# A minibinder against the helices and strand edge of ZapA

A tyrosine on a β-strand marks one edge of this site on the cell division protein ZapA from an Oscillospiraceae bacterium. Beside it lies a largely hydrophobic helical surface, which an 88-residue minibinder covers mainly with its third and fourth helices. All structures and effects described here are computed, and none has been confirmed by experiment.

Target sequence: MLKNTLIVQINGQDYTLASEESREYMLGIADAVDQTMKEINQLRPDLNTAMLAVLTALNIAEKSGALQRENESLKQQLSASNERVRRLEAELQRGRR

Starting binder: PSIDVDLPALAAAAGDADAVIGLVKNLAGLGPKDGSQFLEILRETIRALSRIIRRQPNPSPELAIALMILYNALREEEERERERDRDR

Here is the predicted structure of the unmutated complex.
Amino acid sequence: MLKNTLIVQINGQDYTLASEESREYMLGIADAVDQTMKEINQLRPDLNTAMLAVLTALNIAEKSGALQRENESLKQQLSASNERVRRLEAELQRGRR
Amino acid sequence: PSIDVDLPALAAAAGDADAVIGLVKNLAGLGPKDGSQFLEILRETIRALSRIIRRQPNPSPELAIALMILYNALREEEERERERDRDR
């Protein structure tokens, strides 16, 4: 109901996107994917369309996986930091010195 | 370092990635001219990529678009194979 509908062109093909995100944001995302496909196509202009799609998806998935691993690492660091803060606060209450 | 971060998840992702890389290598040796063999490997590759993408807990909009592009490519190739069947 509250989703925006947007038609974008990626590698010469139209796709209909529906998202709660702004049109501007989704256009930027579609453009980034299109640029990735163009870069791969420039390196390998002999690829059929299906293989180009597969390599583009693999490239994006690998980048996203790396970002997810880094995000999980940062979450674990934050959790450890929060635990250290709680411990220090408890020590201050006891020590009051 | 974060060396002990999500070792089981990293192992699972690596396993899926290895399988997809193998499928992509097989696919690279084929083209639409190979008919149903190409379509079969393409379908398996897209399924494997979809599993990796959907396993991510916070999928990016780029990945959602990548899935749409993958399924469109599969649909186009299935249509091409249907056309060949009609002409037989």

Each round mutates the parent, meaning the best binder so far.

## The rim of the interface

The L30A variant's affinity is estimated to be lower than the parent's. The binder's Leu30, in a loop, only grazes target Asn48, and alanine makes no lasting contact. Binder Ile65 also loses target Ala30, though packing is gained elsewhere, so the contacts give no clear cause.

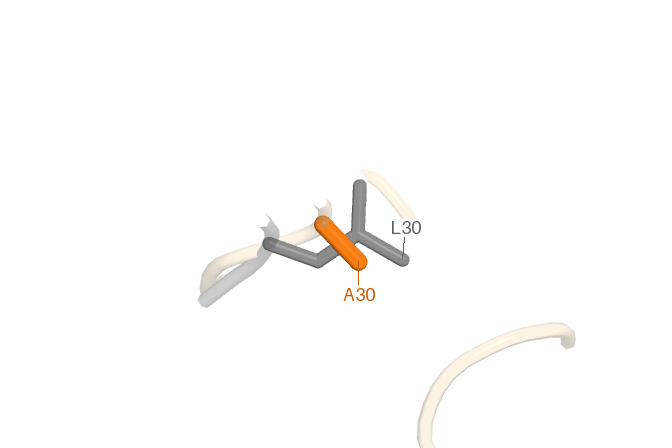
L30A, with no target residue near enough to draw; close-ups show old side chains in gray, new ones in orange and target residues in blue. Dashes in these pictures mark polar contacts in a single prediction; the description keeps to bonds found in a majority of the models.

With the parent as baseline, N58L sharply lowers predicted affinity. Asparagine and leucine alike just brush target Gln68 from this loop position. The differences lie elsewhere, including loss of the hydrogen bond from binder Gln56 to target Ser64 and a reshuffling of helix 4 packing.

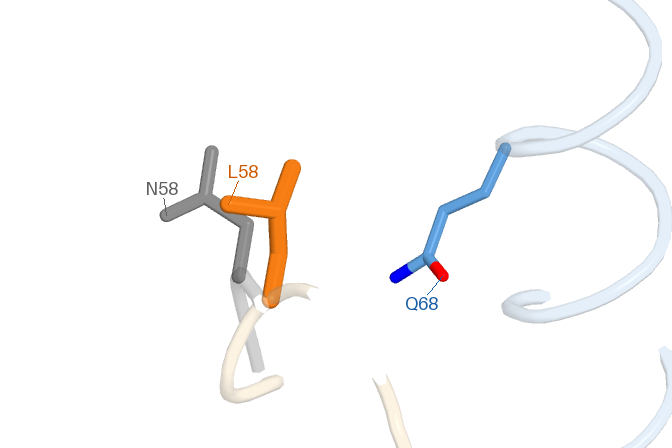
N58L beside target Gln68.

With A28L, modelled binding stays put. The binder's Ala28, in helix 2, hardly reaches target Met51, and the larger leucine finds no steady partner. The starting design remains the parent.

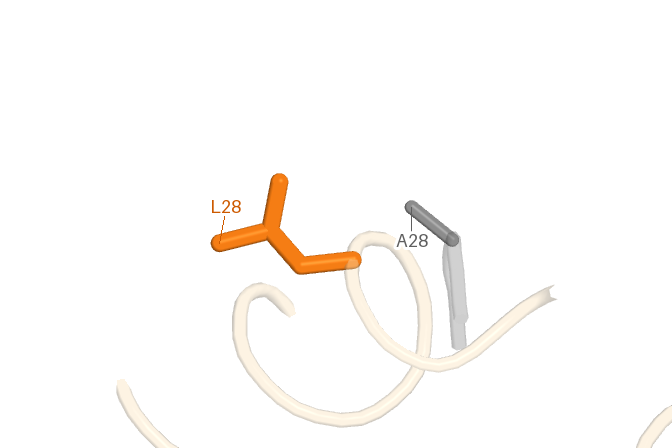
A28L, with the old binder laid onto the new pose and no target residue near enough to draw.

## Helix 4 and its surroundings

For E62P with I69V, the prediction is a large loss of affinity. In the parent's helix 4, Glu62 lies against target Ile29 and Val33, while Ile69 nestles among target Ile10, Tyr15, Met37 and Ala53. The variant cannot be placed reliably. Proline, which lacks a backbone NH, may disturb the helix, but this round cannot separate the two mutations.

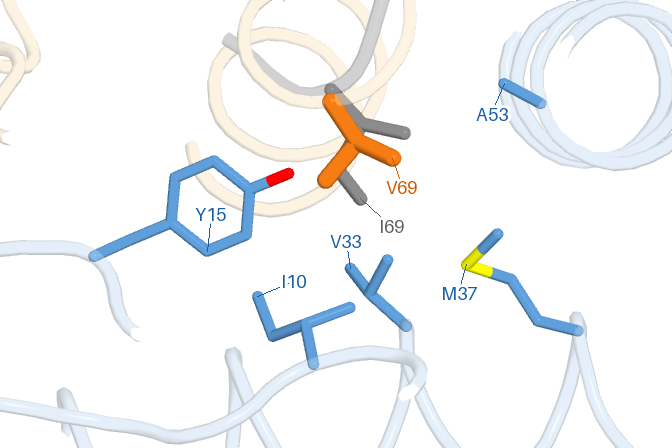
I69V among target Ile10, Tyr15, Val33, Met37 and Ala53.

After Q56E and A66Q, the binder is expected to bind more loosely. Its Glu56 keeps the hydrogen bond to target Ser64 but stops packing on Gln68. Where binder Ala66 simply rests on target Ala57, glutamine adds Thr56, Ile60 and a hydrogen bond to the Ala53 backbone. Meanwhile binder Ile69 loses target Met37 and Ala53, so the longer side chain may gain its contacts at a neighbor's expense.

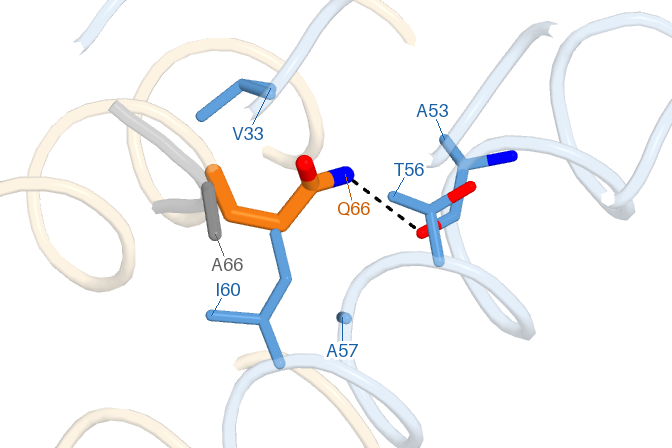
A66Q with target Val33, Ala53, Thr56, Ala57 and Ile60.

The affinity of the F38W and L63Q double mutant is estimated to be far below the parent's. Binder Phe38, in helix 3, normally covers target Ala50, and Leu63, in helix 4, covers target Ile60 and Ala61. No dependable binding mode emerges. Either the bulkier ring or a polar amide on that nonpolar patch could be responsible.

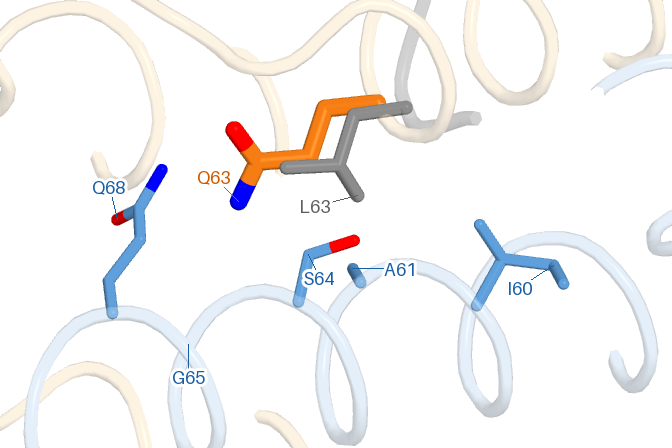
L63Q near target Ile60, Ala61, Ser64 and Gln68.

## The strand edge

Relative to the parent, N72R raises predicted affinity. The binder's Asn72, in helix 4, touches only target Tyr15. Arginine keeps that contact, packs against Gln13 and hydrogen-bonds to the backbone of Asp14. Its length and hydrogen-bond donors plausibly suit an exposed strand. This variant becomes the parent.

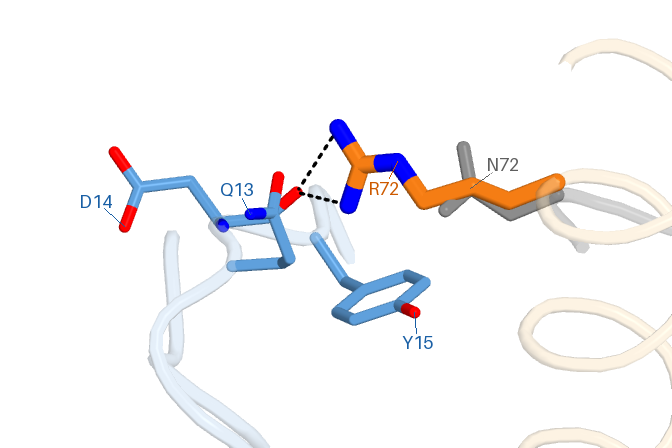
N72R alongside target Gln13, Asp14 and Tyr15.

## The loops and the helical core

With V20I and N58L together, computed binding holds level. Binder position 20, in helix 2, has no steady target contact with either side chain. Binder Leu58, unlike the parent's asparagine, packs on target Asn71 and makes a backbone hydrogen bond to Gln68. These peripheral contacts bring no net gain, and neither mutation is kept.

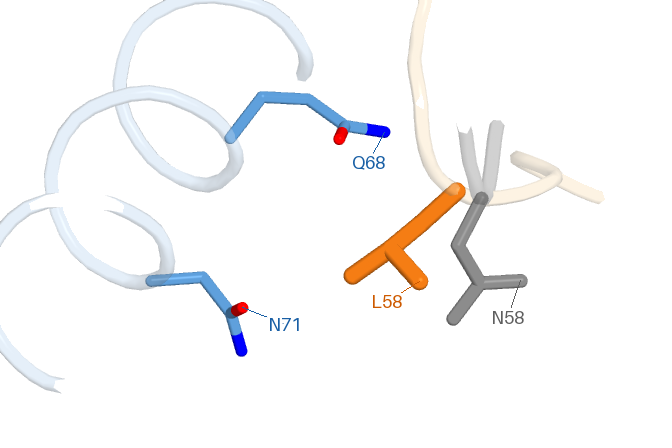
N58L with target Gln68 and Asn71.

The forecast for D6E with L70Y is a steep loss of affinity. The binder's Asp6, in the N-terminal loop, makes a backbone hydrogen bond to target Glu62 despite their like charges. Its Leu70, in helix 4, sits on target Ala53, Val54 and Ala57. The variant has no trustworthy pose. Tyrosine may be too large and polar for that patch, though D6E could contribute.

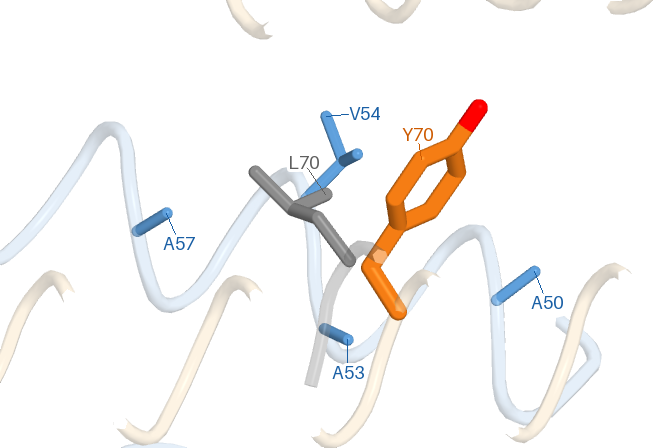
L70Y against target Ala50, Ala53, Val54 and Ala57.

After D6E and I65E, the binder is expected to bind much more loosely, and again its placement is uncertain. In the parent, Ile65 of helix 4 packs against target Leu17, Ile29 and Val33, where a carboxylate would be costly to bury. Glu6 also retains the negative charge that lay near target Glu62, so the loss cannot be assigned to either mutation alone.

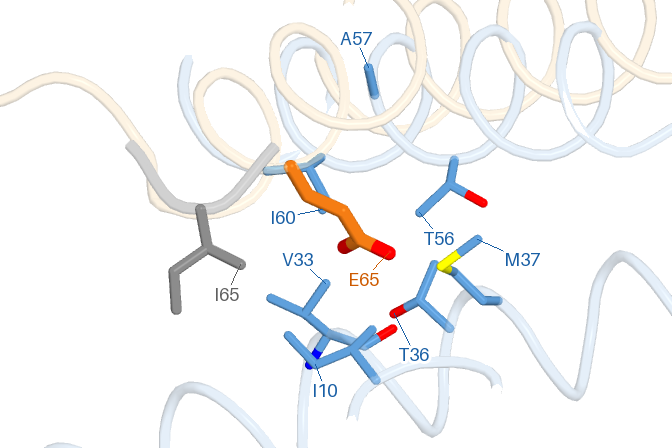
I65E laid onto the earlier design's pose, with target residues including Ile10, Val33, Met37 and Ile60.

Combining I41K and Q56H gives an estimated affinity far lower than the parent's. Binder Ile41, in helix 3, packs on target Met51 and Val54, whereas lysine holds no steady contact. Binder His56 trades the hydrogen bond to target Ser64 for one to Gln68. The pose shifts, and binder Pro1 leaves target Thr36, Glu39 and Ile40. Replacing hydrophobic packing with a charge is a plausible cause, though not an isolated one.

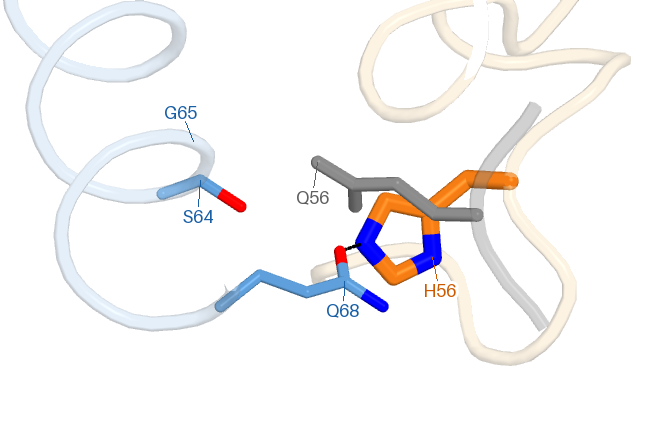
Q56H near target Ser64, Gly65 and Gln68.

Against the current parent, N58L alone keeps predicted affinity at baseline. The leucine packs on target Gln68, and binder Leu49 gains target Leu58, but binder Pro1 loses its hold on target Thr36, Glu39 and Ile40. The contacts do not explain why the same mutation fared so much worse in the starting design. It is not retained.

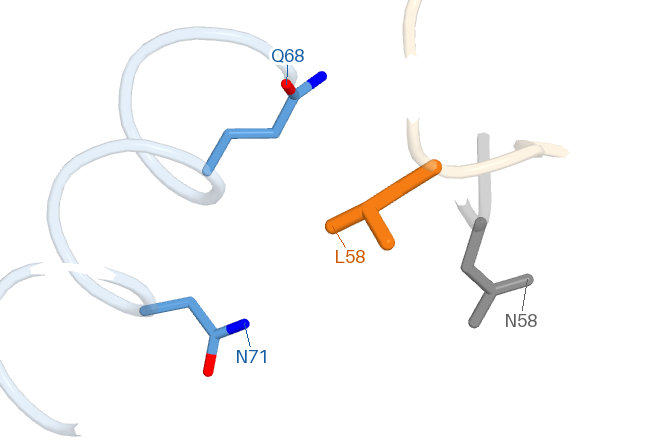
N58L next to target Gln68 and Asn71.

With L70E, modelled binding drops steeply, and no convincing complex forms. This single mutation isolates the binder's Leu70. Target Ala53, Val54 and Ala57 have no side-chain group that could compensate a buried charge. Together with the tyrosine variant, this suggests that the patch needs a nonpolar partner of moderate size.

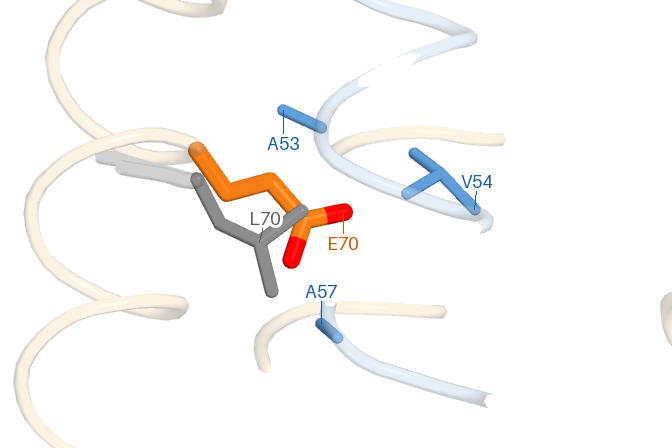
L70E facing target Ala53, Val54 and Ala57.

## Helix 3 and the contacts around Tyr15

For F38N, the prediction is essentially no change in affinity. In this parent, binder Phe38 lies on target Asn48 and Met51, while the smaller asparagine touches Ala50. The ring appears dispensable here, perhaps because it sits near the polar margin of the site. The parent keeps its phenylalanine.

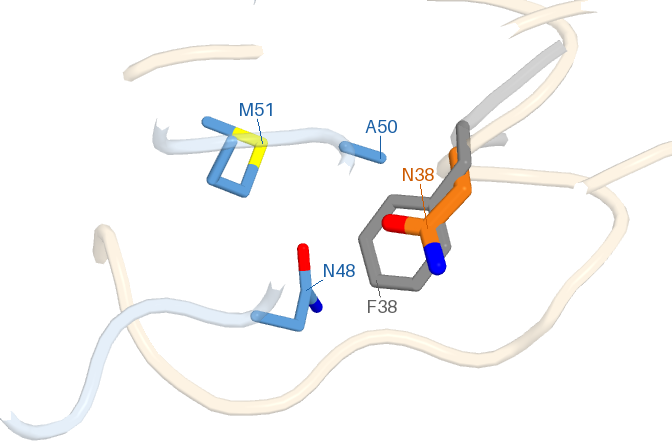
F38N with target Asn48, Ala50 and Met51.

After A48L and I69V, the binder is predicted to bind more tightly. In its helix 3, Ala48 has no steady contact, and leucine only just reaches target Leu58. Binder Val69 keeps target Tyr15, Met37 and Ala53 but gives up Ile10, while binder Ile65 regains target Ala30. A shorter side chain may let helix 4 settle, although the credit cannot be divided. Both mutations pass into the parent. That valine is tolerated here also points toward proline as the difficulty in the E62P pair.

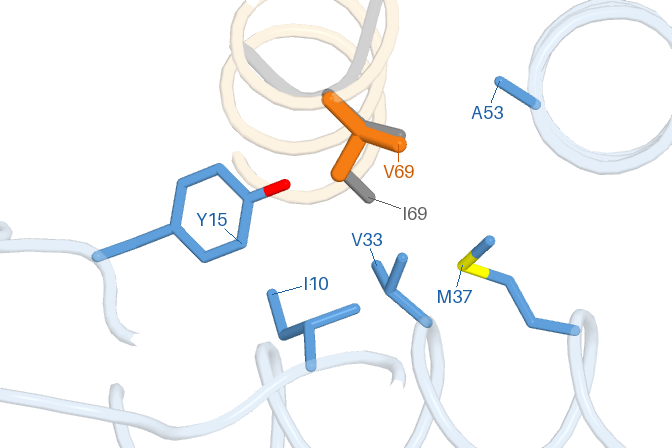
I69V surrounded by target Ile10, Tyr15, Val33, Met37 and Ala53.

The R72N revertant's affinity is estimated to be close to the parent's. Asparagine keeps target Tyr15 but loses the hydrogen bonds to Gln13 and the Asp14 backbone, while binder Val69 picks up target Ile10. Arginine's earlier advantage thus seems to depend on the surrounding sequence. Arg72 stays.

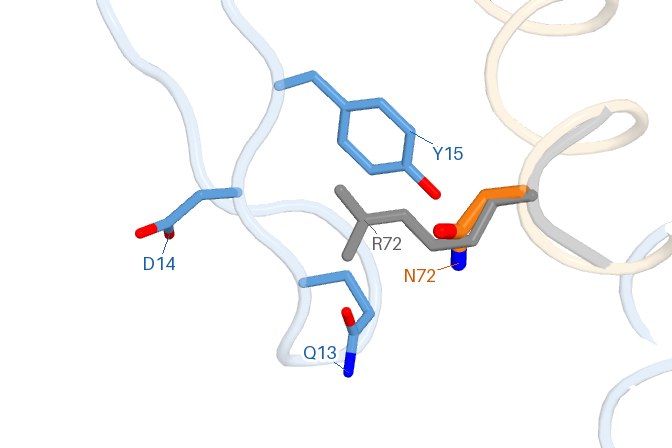
R72N beside target Gln13, Asp14 and Tyr15.

Compared with the parent, M68I leaves computed affinity about the same. The binder's Met68, in helix 4, spans target Tyr15 and Leu17, and the shorter, branched isoleucine reaches only Tyr15. Binder Val69 exchanges target Ala53 for Ile10, which suggests some give in this corner. The mutation is not adopted.

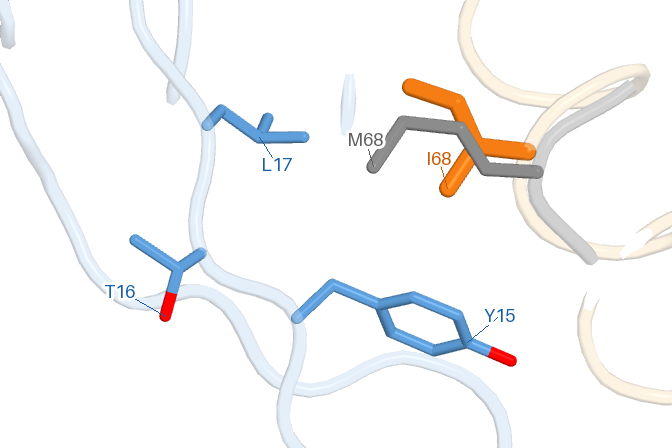
M68I with target Tyr15, Thr16 and Leu17.

## What ZapA wants from a binder

The best design carries A48L, I69V and N72R. It is predicted to bind far better than the starting design, with a confidently modelled interface.

Final binder: PSIDVDLPALAAAAGDADAVIGLVKNLAGLGPKDGSQFLEILRETIRLLSRIIRRQPNPSPELAIALMVLYRALREEEERERERDRDR

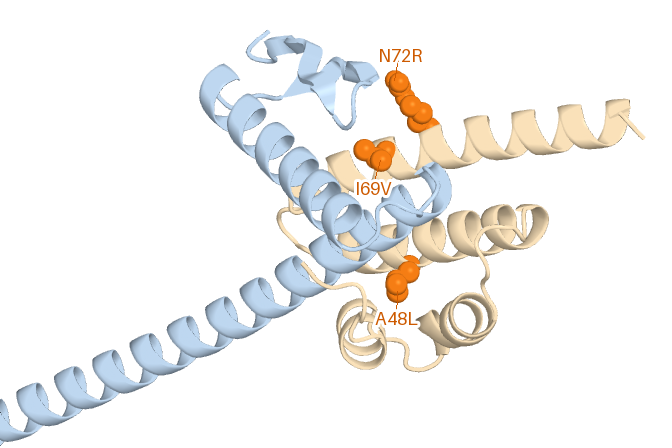
The final complex, with the target in pale blue, the binder in pale orange and side chains that differ from the start as orange spheres.

The predictions favor a hydrophobic face on binder helix 4. Leu63 meets target Ile60 and Ala61, Ile65 meets Leu17, Ile29 and Val33, and a compact Val69 meets Tyr15, Met37 and Ala53. A small Ala66 and an aliphatic Leu70 cover the patch around target Ala57, with the evidence clearest for Leu70. Binder helix 3 extends the nonpolar surface through Ile41, Leu42, Thr45 and Leu49, across the target helix from Ala50 to Ala61.

The margins allow more variety. Binder Arg72 hydrogen-bonds to the target strand, though its predicted benefit depends on context, and Gln56 bonds to target Ser64. Binder positions 38 and 68 each tolerate a substitution, while leucine at 28 or 58 brings no predicted gain.

Above all, the predictions argue against a charge at binder position 70. More tentatively, since these mutations come in pairs, they disfavor charged or polar side chains at 41, 63 and 65, bulkier ones at 66 and 70, and proline at 62.